Biochemist: The target is 2-amino-4-hydroxy-6-hydroxymethyldihydropteridine pyrophosphokinase from Aquificaceae: MATVYLGLGSNVGDRISYILKAIEKLEEFLEIEKISTVYESKAWGFENQGNFLNFVLKAKTSLLPQELLLKIKKVEKEVGRKERFKWGPREIDIDILLYKDEVIRTKLLKVPHPFLEKRDFFVYPLLEIEPNVIHPIYRKPLKEFKPENTLKPFCCILKV

The starting nanobody is: QLQLQESGPGLVKPSETLSLTCTVSGGSIITRVSYWGWIRQPPGKGLEWIGHIDYRGRTYYNPSLENRVTISVDTSKNQFSLKLSSVTAADTAVYYCARMIRLVGGGLLVGVRGQGTLVTVSS

Predicted complex (target, then binder):
């Protein structure tokens, strides 16, 4: 079983409902072990898009990296992702951030995610789950990259 | 698709114990990220968290109810249950069972829940 980290995001429609549906679909083929705080961030790219809800999950899988990618693309489609312009609104985005400590560079799949260390919505939720994770390419702790942190915890979580 | 369904009596006498069962279908109650919980909505009021349980039996209860609440899980039947003792008219509400996902930061994301069942406390 391989340890994988996925980044999820939604910035259109009922964002929580899309996130919940994605988690349910992913559980059909992943052993989800941990889910970070859900954060709110400003949309990246075009002005006047709604804010993203972003989080990271840790899971175990027996799927090879390319098989995992295909399953993830199917989940995005089933949750209702519509094709739009580049950097436009998304019902759901699911990104492979890490697959064990592997470096994968094929035409269809880049792991670690090319923006892993450059985006607050990847770095900080992942560090919440794995404070000591090592970036496989740079071979140094992810916590050392410190992109600007604009994240706010999402306020619509049931209080316990 | 994961589905949750409440069952149990809809009428309970004051001072008795309210008892409900939630049956989980379309998925396993045995999961690391999910808690199985109870929420209620009294007439004309907002939702109130009652408590939740993991598949191993560890419980978390609303402090305002903790001395009257027992939540239990039966993994062999894919079910979990609620008992609320010493009920009064204030316990009349629609009761929902729900899947709850604990986030590392300490909050809960409420997922799929049942349709709800009205429990009335009356003589």
């Amino acid at each position: 079983m391989a340890t994988v980290y996925l980044g999820l995001g939604s910035n259109v429609g009922d964002r929580i409902s899309y996130i919940l549906k994605a988690i349910e679909k992913l559980e059909e083929f992943l052993e989800i072990e941990k889910i970070s705080t859900v954060y709110e961030s400003k949309a990246w790219g075009f002005e006047n898009q709604g804010n993203f809800l972003n989080f990271v999950l840790k899971a175990k899988t027996s799927l090879l990296p390319q098989e995992l990618l295909l399953k993830i693309k199917k989940v995005e489609k089933e949750v209702g992702r519509k094709e739009r312009f580049k950097w436009g609104p998304r019902e759901i985005d699911i990104d492979i951030l890490l697959y064990k400590d592997e470096v994968i560079r094929t035409k269809l799949l880049k792991v670690p995610h090319p923006f892993l260390e450059k985006r607050d919505f990847f770095v900080y939720p992942l560090l919440e789950i794995e404070p000591n994770v090592i970036h496989p390419i740079y071979r140094k702790p992810l916590k050392e990259f410190k992109p600007e942190n604009t994240l706010k915890p999402f306020c619509c979580i049931l209080k316990v | 698709q994961l589905q949750l369904q409440e069952s149990g009596p809809g009428l309970v006498k004051p001072s008795e114990t309210l008892s409900l069962t939630c049956t989980v279908s379309g998925g396993s109650i045995i999961t690391r990220v999910s808690y199985w919980g109870w929420i209620r909505q009294p007439p004309g009021k907002g939702l109130e968290w009652i408590g939740h349980i993991d598949y191993r039996g560890r419980t978390y209860y609303n402090p305002s109810l903790e001395n009257r609440v027992t939540i239990s899980v039966d993994t062999s039947k894919n079910q979990f249950s609620l008992k609320l003792s010493s009920v009064t008219a204030a316990d009349t509400a629609v009761y929902y069972c729900a899947r709850m996902i604990r986030l590392v930061g300490g909050g809960l994301l409420v997922g799929v829940r049942g349709q709800g069942t009205l429990v009335t406390v009356s003589s």

Structural biologist: All structures and binding effects here are predicted by computation rather than measured.

Biochemist: Numbering each chain sequentially, what happens with phenylalanine in place of both Ile101 and Leu109 in the binder's CDR3?

Structural biologist: The predicted effect is strongly negative. Originally, Ile101 rests on target Ile23, and Leu109 on target Ile16 and Leu20, all helical residues. The mutant has no reliable placement, so it is only an inference that the rings are too bulky there.

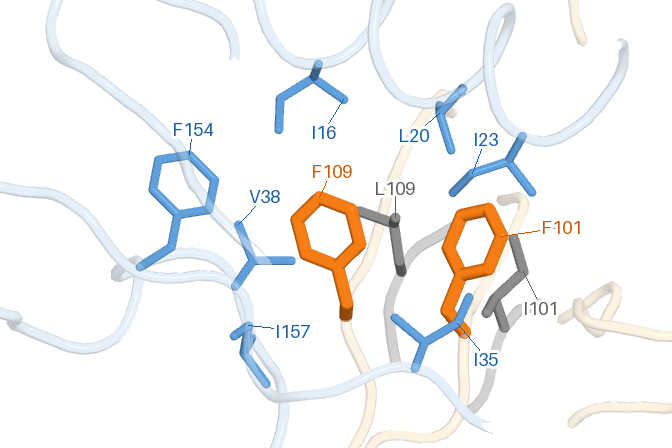
Phenylalanine in place of Ile101 and Leu109 near target Ile16, Leu20 and Ile23, with old side chains gray, new ones orange and target residues blue. In every panel, a dashed line is a polar contact in that particular model; some don't hold up in repeat predictions, and the text doesn't count them.

Biochemist: What about leucine in place of CDR2's His52, tryptophan in place of Ile101, tyrosine in place of Leu103 and glutamate in place of Gly111?

Structural biologist: That is predicted to be very damaging. His52 and Gly111 only graze the target, whereas Ile101 meets target Ile23, and Leu103 meets target Ile35, Thr37 and Ile157. The mutant cannot be placed confidently, leaving the responsible swap unknown.

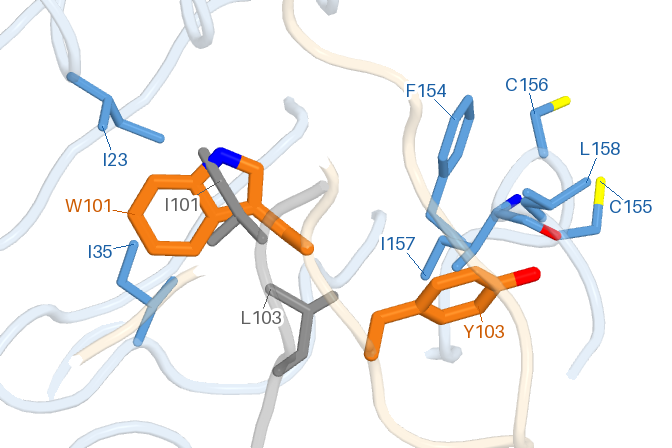
Tyrosine in place of Leu103 and tryptophan in place of Ile101, overlaid on the earlier pose near target Ile23, Ile35 and Ile157.

Biochemist: And isoleucine in place of CDR1's Val33, with lysine in place of Arg102?

Structural biologist: The pair is predicted to be advantageous and becomes the working design. Binder Ile33 keeps valine's contacts with target strand residues Ile32 and Ile35, and adds target Glu27 and Glu33. Position 102 only brushes target Ile35 either way. The extra carbon may improve packing, although neither swap appears alone.

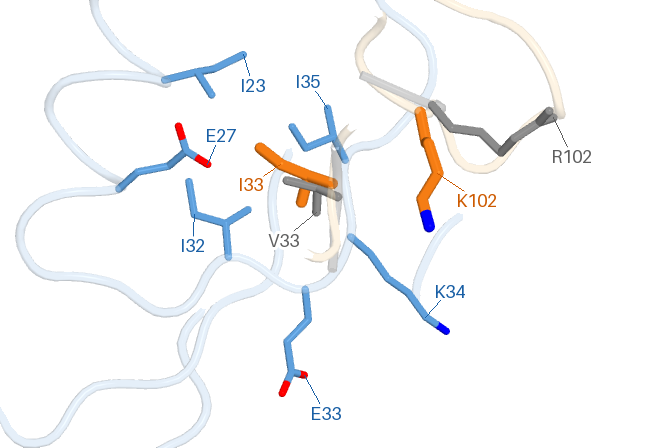
Isoleucine in place of Val33 and lysine in place of Arg102, with target Glu27, Ile32, Glu33 and Ile35.

Biochemist: How about phenylalanine in place of Leu103, glycine in place of Val104, isoleucine in place of Leu109 and lysine in place of Val112?

Structural biologist: The predicted effect is positive, and all four carry forward. Phe103 keeps target Ile35 and trades Thr37 and Ile157 for the hydrophobic Ile23, Val38 and Phe55. Gly104 gives up valine's packing but retains the backbone hydrogen bond to target Ile35 and adds others to Ser36 and Thr37. Having no side chain may let the loop lie closer.

Binder Gly105 also switches its hydrogen bond from target Glu128 to Thr37, and binder Ile101 shifts from target Ile23 to Leu20. Ile109 adds target Cys156, while Lys112 hardly reaches target Glu24. The credit belongs to the set.

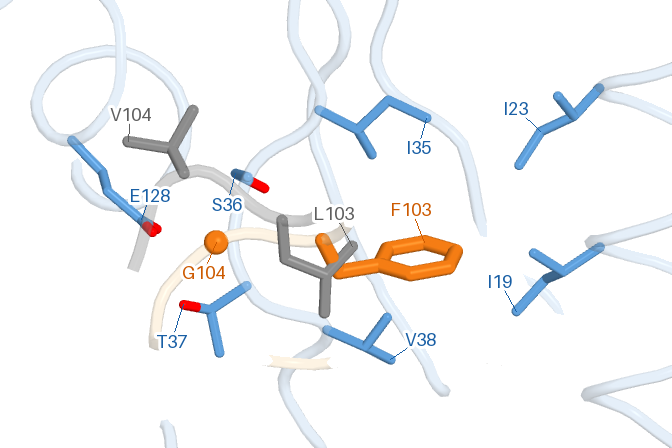
Phenylalanine in place of Leu103 and glycine in place of Val104, with target Ile23, Ile35, Ser36, Thr37 and Val38.

Biochemist: What does tryptophan in place of Met100 do?

Structural biologist: It is predicted to be advantageous and joins the working design. Methionine has no lasting target contact, and tryptophan only skims target Leu158 and Val160, so direct contacts explain little. Elsewhere, binder Leu2 gains packing against target Glu24, and binder Phe103 against target Ile19, suggesting an indirect effect on how the nanobody sits.

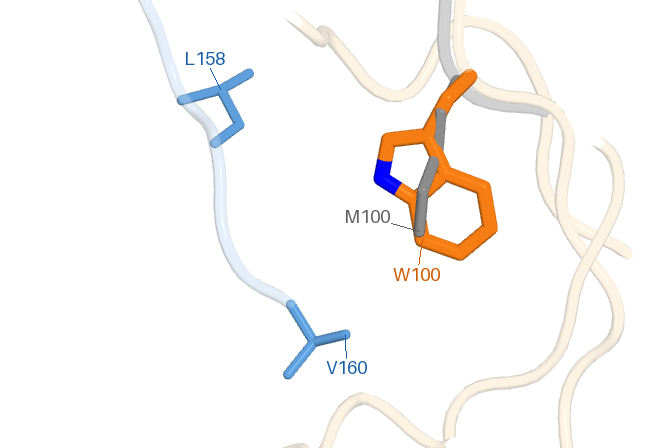
Tryptophan in place of Met100, with target Leu158 and Val160.

Biochemist: Take valine in place of Ile33, tyrosine in place of Phe103, alanine in place of Gly104 and isoleucine in place of Leu108. What follows?

Structural biologist: A large negative effect is predicted. Tyr103 leaves target Ile19, Leu20, Ile23 and Val38 and lies along Ile35 to Thr37, perhaps because its hydroxyl is costly to bury. Ala104 loses the hydrogen bonds to target Ser36 and Thr37. Position 108 shifts its backbone pairing from target Cys156 and Leu158 to Ile157, and binder Val33 trades target Glu27 for Lys34. Any of these could contribute.

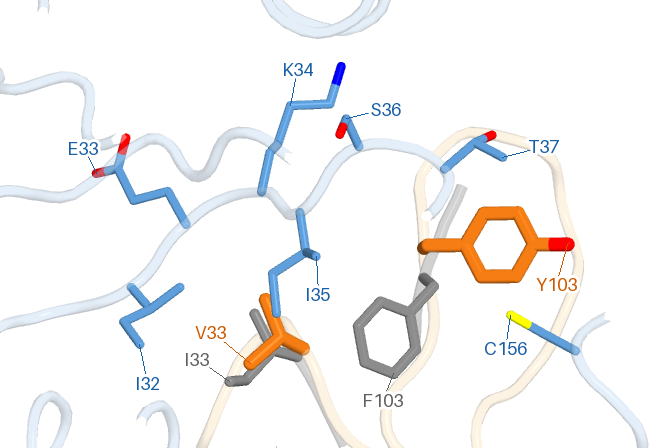
Tyrosine in place of Phe103 and valine in place of Ile33, with target Ile32 through Thr37.

Biochemist: And leucine in place of Gly104, tyrosine in place of Leu108, isoleucine in place of Val110 and phenylalanine in place of Gly111?

Structural biologist: This mutant is predicted to be severely damaging. Leu104 gains packing with target Ser36, Glu128 and Ile129, and Phe111 with target Leu20 and Glu24, while position 110 stays peripheral. However, the backbone bonds to target Ser36 and Cys156 disappear, and binder Phe103 loses target Ile19 and Ile23. The added packing apparently cannot compensate.

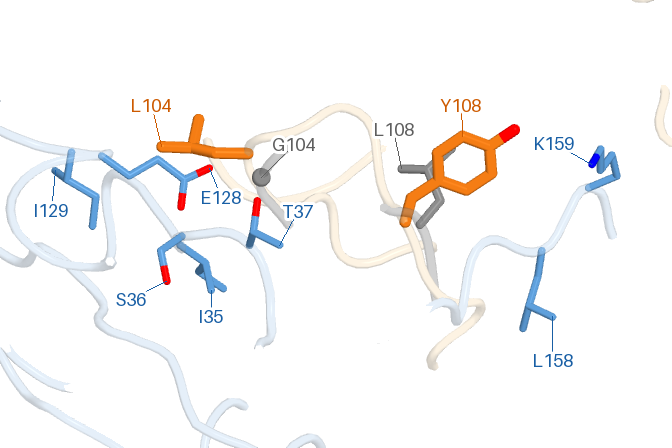
Leucine in place of Gly104 and tyrosine in place of Leu108, with target Ser36, Glu128, Ile129 and Leu158.

Biochemist: What about lysine in place of Gly104 with glycine in place of Leu108?

Structural biologist: The predicted effect is sharply negative. Lys104 lies against target Glu128 without forming a salt bridge and loses the backbone bond to target Ser36. Gly108 loses the pairing with target Cys156 and Leu158. Those are backbone bonds too, but glycine's flexibility may make them harder to hold.

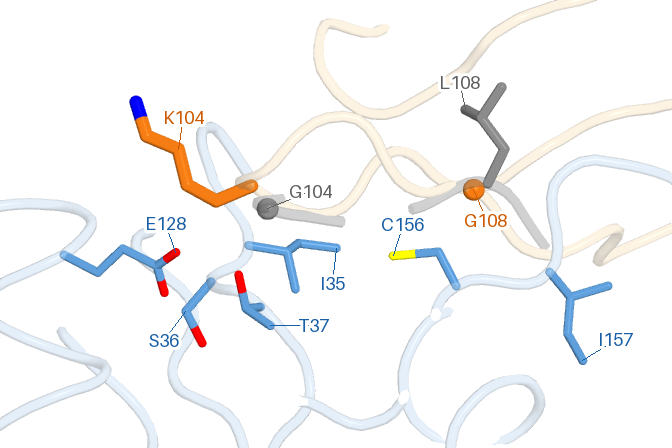
Lysine in place of Gly104 and glycine in place of Leu108, with target Ser36, Glu128 and Cys156.

Biochemist: Suppose we have valine in place of Ile33, leucine in place of Phe103, valine in place of Gly104 and leucine in place of Ile109?

Structural biologist: Restoring those starting residues is predicted to be damaging. Leu103 reaches target Ile35 and Thr37 but misses the helix, and Val104 loses the bonds to target Ser36 and Thr37. Binder Val33 lets go of target Glu27, and Leu109 of target Cys156. Much of the earlier gain in contacts is undone.

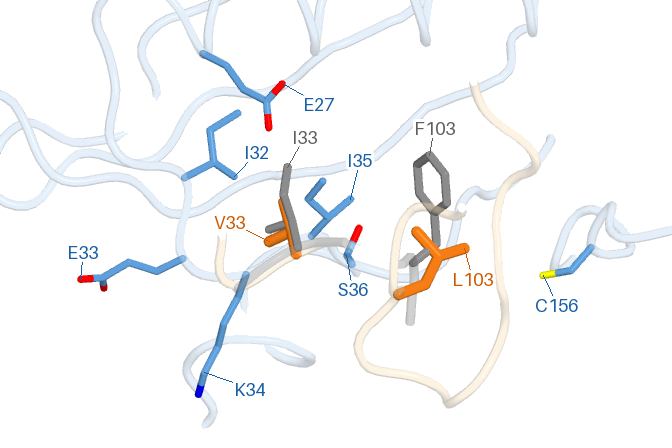
Valine in place of Ile33 and leucine in place of Phe103, with target Glu27, Ile32 and Ile35.

Biochemist: How does methionine in place of Ile109 fare?

Structural biologist: It is predicted to be tolerated, with no clear change, so the working design keeps isoleucine. Methionine still covers target Ile16 and Leu20 but loses Cys156, while binder Val110 gains a backbone bond to target Leu158. A flexible hydrophobic chain seems to serve about as well here.

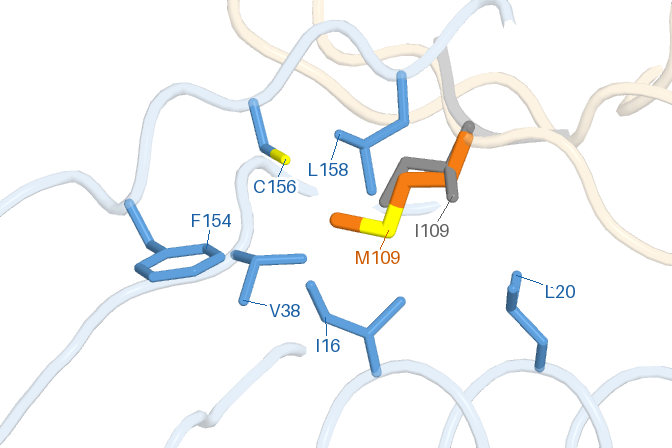
Methionine in place of Ile109, with target Ile16, Leu20, Cys156 and Leu158.

Biochemist: And isoleucine in place of Phe103, plus asparagine in place of Lys112?

Structural biologist: Here the predicted effect is negative. Ile103 holds target Ile35 and Val38 but loses Ile19, Leu20 and Ile23, presumably lacking the ring's reach. In the working design, Lys112 now forms a salt bridge with target Glu24, which neutral asparagine reduces to a hydrogen bond. Either loss could matter.

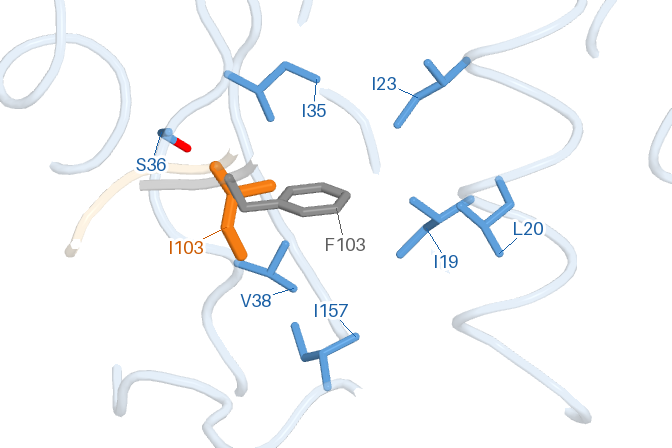
Isoleucine in place of Phe103, with target Ile19, Leu20, Ile23, Ile35 and Val38.

Biochemist: What comes of serine in place of Thr31, aspartate in place of Gly105, valine in place of Ile109 and phenylalanine in place of Lys112?

Structural biologist: Together they are predicted to be highly damaging. Asp105 loses the backbone bond to target Thr37 and brings a negative charge near target Glu128, which may repel it. The shorter Val109 no longer rests on target Ile16 and Leu20. Phe112 exchanges the salt bridge for packing against target Leu20, while position 31 remains marginal.

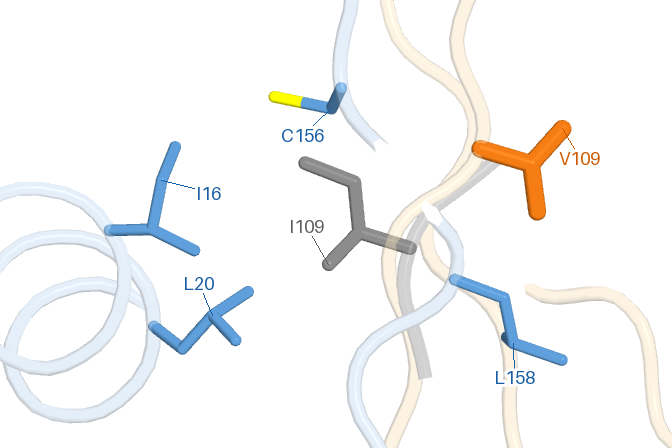
Valine in place of Ile109, with target Ile16, Leu20, Cys156 and Leu158.

Biochemist: What about leucine in place of Ile109 by itself?

Structural biologist: The predicted effect is neutral, and isoleucine stays. Leucine preserves the contacts with target Ile16, Leu20 and Cys156 and adds Leu158. This suggests that when a mutant containing this swap suffers, its other swaps are the likelier cause.

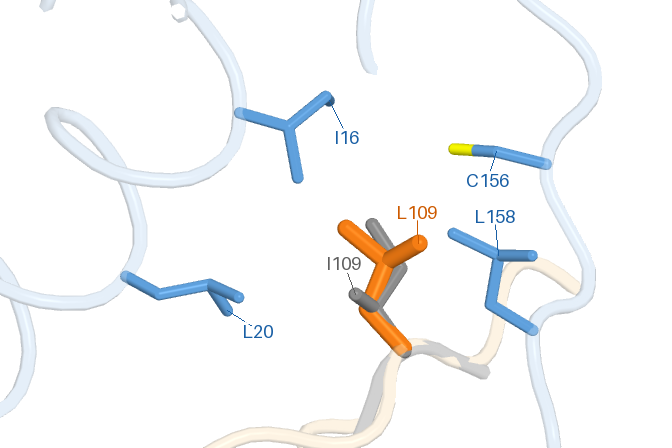
Leucine in place of Ile109, with target Ile16, Leu20, Cys156 and Leu158.

Biochemist: And lysine in place of Gly104 alongside methionine in place of Gly107?

Structural biologist: That combination is predicted to be very damaging. Met107 settles against target Val38 and Cys156, where glycine makes little contact. But Lys104 again loses the backbone bond to target Ser36, binder Gly105 its bond to target Thr37, and binder Phe103 its contact with target Ile19. The recurring pattern suggests that a side chain at 104 displaces the loop.

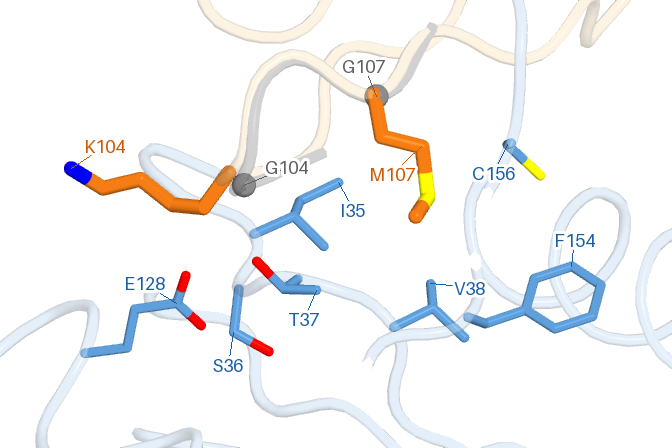
Lysine in place of Gly104 and methionine in place of Gly107, with target Ser36, Thr37, Val38 and Cys156.

Biochemist: How about lysine in place of Arg32, leucine in place of Phe103, serine in place of Gly104 and leucine in place of Ile109?

Structural biologist: Their predicted effect is negative. Binder Lys32 turns a packing contact with target Glu33 into a salt bridge, but Leu103 loses the target helix, and Leu109 loses target Cys156. Ser104 hydrogen-bonds to target Glu128 while giving up Ser36 and Thr37. The new polar contacts seem insufficient to offset those losses.

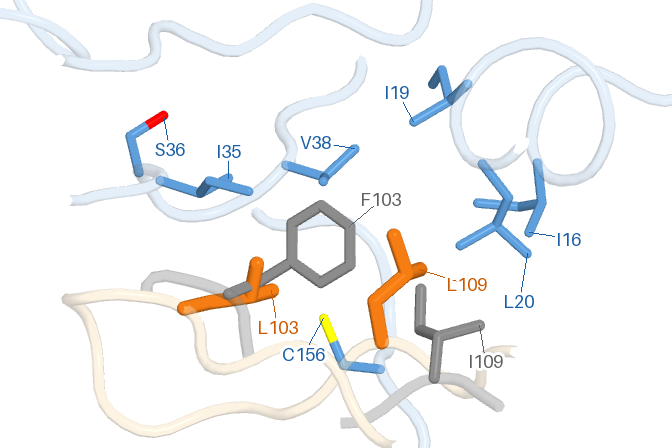
Leucine in place of both Phe103 and Ile109, with target Ile16, Ile19, Leu20 and Ile35.

Biochemist: What does glutamate in place of Arg99 do?

Structural biologist: That swap alone is predicted to be severely damaging. Arg99 forms a salt bridge with target Glu27, whereas Glu99 finds no stable partner and the nanobody adopts a different pose. Reversing the charge probably turns attraction into repulsion.

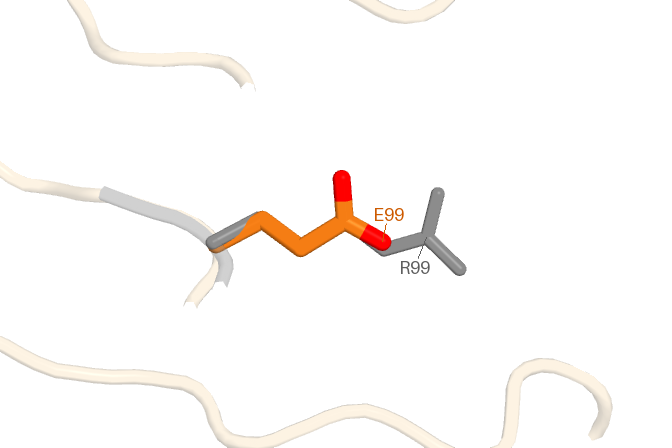
Glutamate in place of Arg99, with the old binder overlaid on the new pose and no target residue near enough to draw.

Biochemist: And glutamine in place of Ile101?

Structural biologist: The predicted effect is strongly negative. Ile101 sits against target Leu20, but glutamine makes no persistent contact, and the pose changes. A polar amide is plausibly a poor match for this hydrophobic helix face.

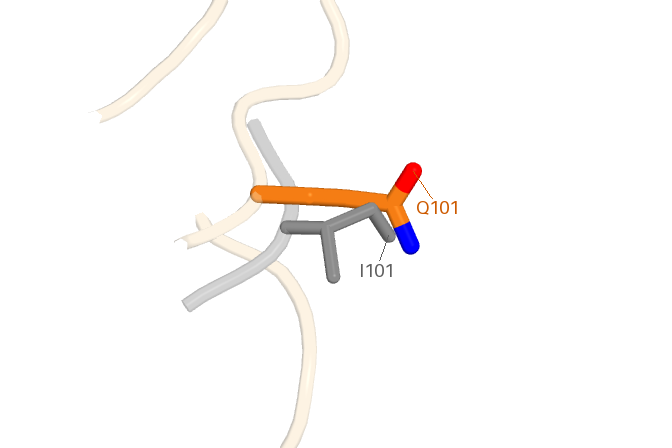
Glutamine in place of Ile101, with the old binder overlaid on the new pose and no target residue within drawing range.

Biochemist: Which design comes out best overall?

Structural biologist: The working design with Ile33, Trp100, Lys102, Phe103, Gly104, Ile109 and Lys112 is predicted to be far better than the start, and its interface is modelled with confidence: QLQLQESGPGLVKPSETLSLTCTVSGGSIITRISYWGWIRQPPGKGLEWIGHIDYRGRTYYNPSLENRVTISVDTSKNQFSLKLSSVTAADTAVYYCARWIKFGGGGLIVGKRGQGTLVTVSS

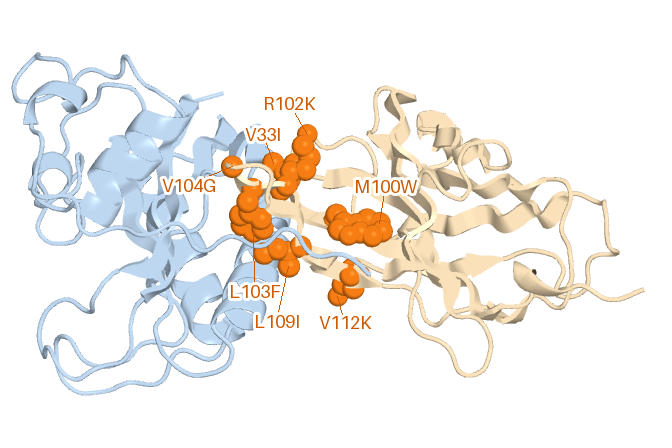
The whole final complex, with the target pale blue, the binder pale orange and side chains that differ from the start as orange spheres.

Biochemist: So what does this target want from a binder?

Structural biologist: The predictions favor hydrophobic side chains against the target helix from Ile16 to Ile23 and the neighboring strand. On the binder, that means phenylalanine at 103, isoleucine at 33 and 101, and isoleucine, leucine or methionine at 109. Tryptophan at 100 helps, perhaps indirectly, and framework residues Ile39, Leu47 and Trp49 cover target Val160.

They also favor backbone hydrogen bonds, from binder Gly104 and Gly105 to the target's Ile35 to Thr37 stretch, and from binder Leu108 to target Cys156 and Leu158. Positive charges at binder 99 and 112 complement target Glu27 and Glu24.

The clearest things to avoid are glutamate at 99 and glutamine at 101. Mutants that put a side chain back at 104 or replace Phe103 or Leu108 are also consistently predicted to suffer, though those swaps always come with others.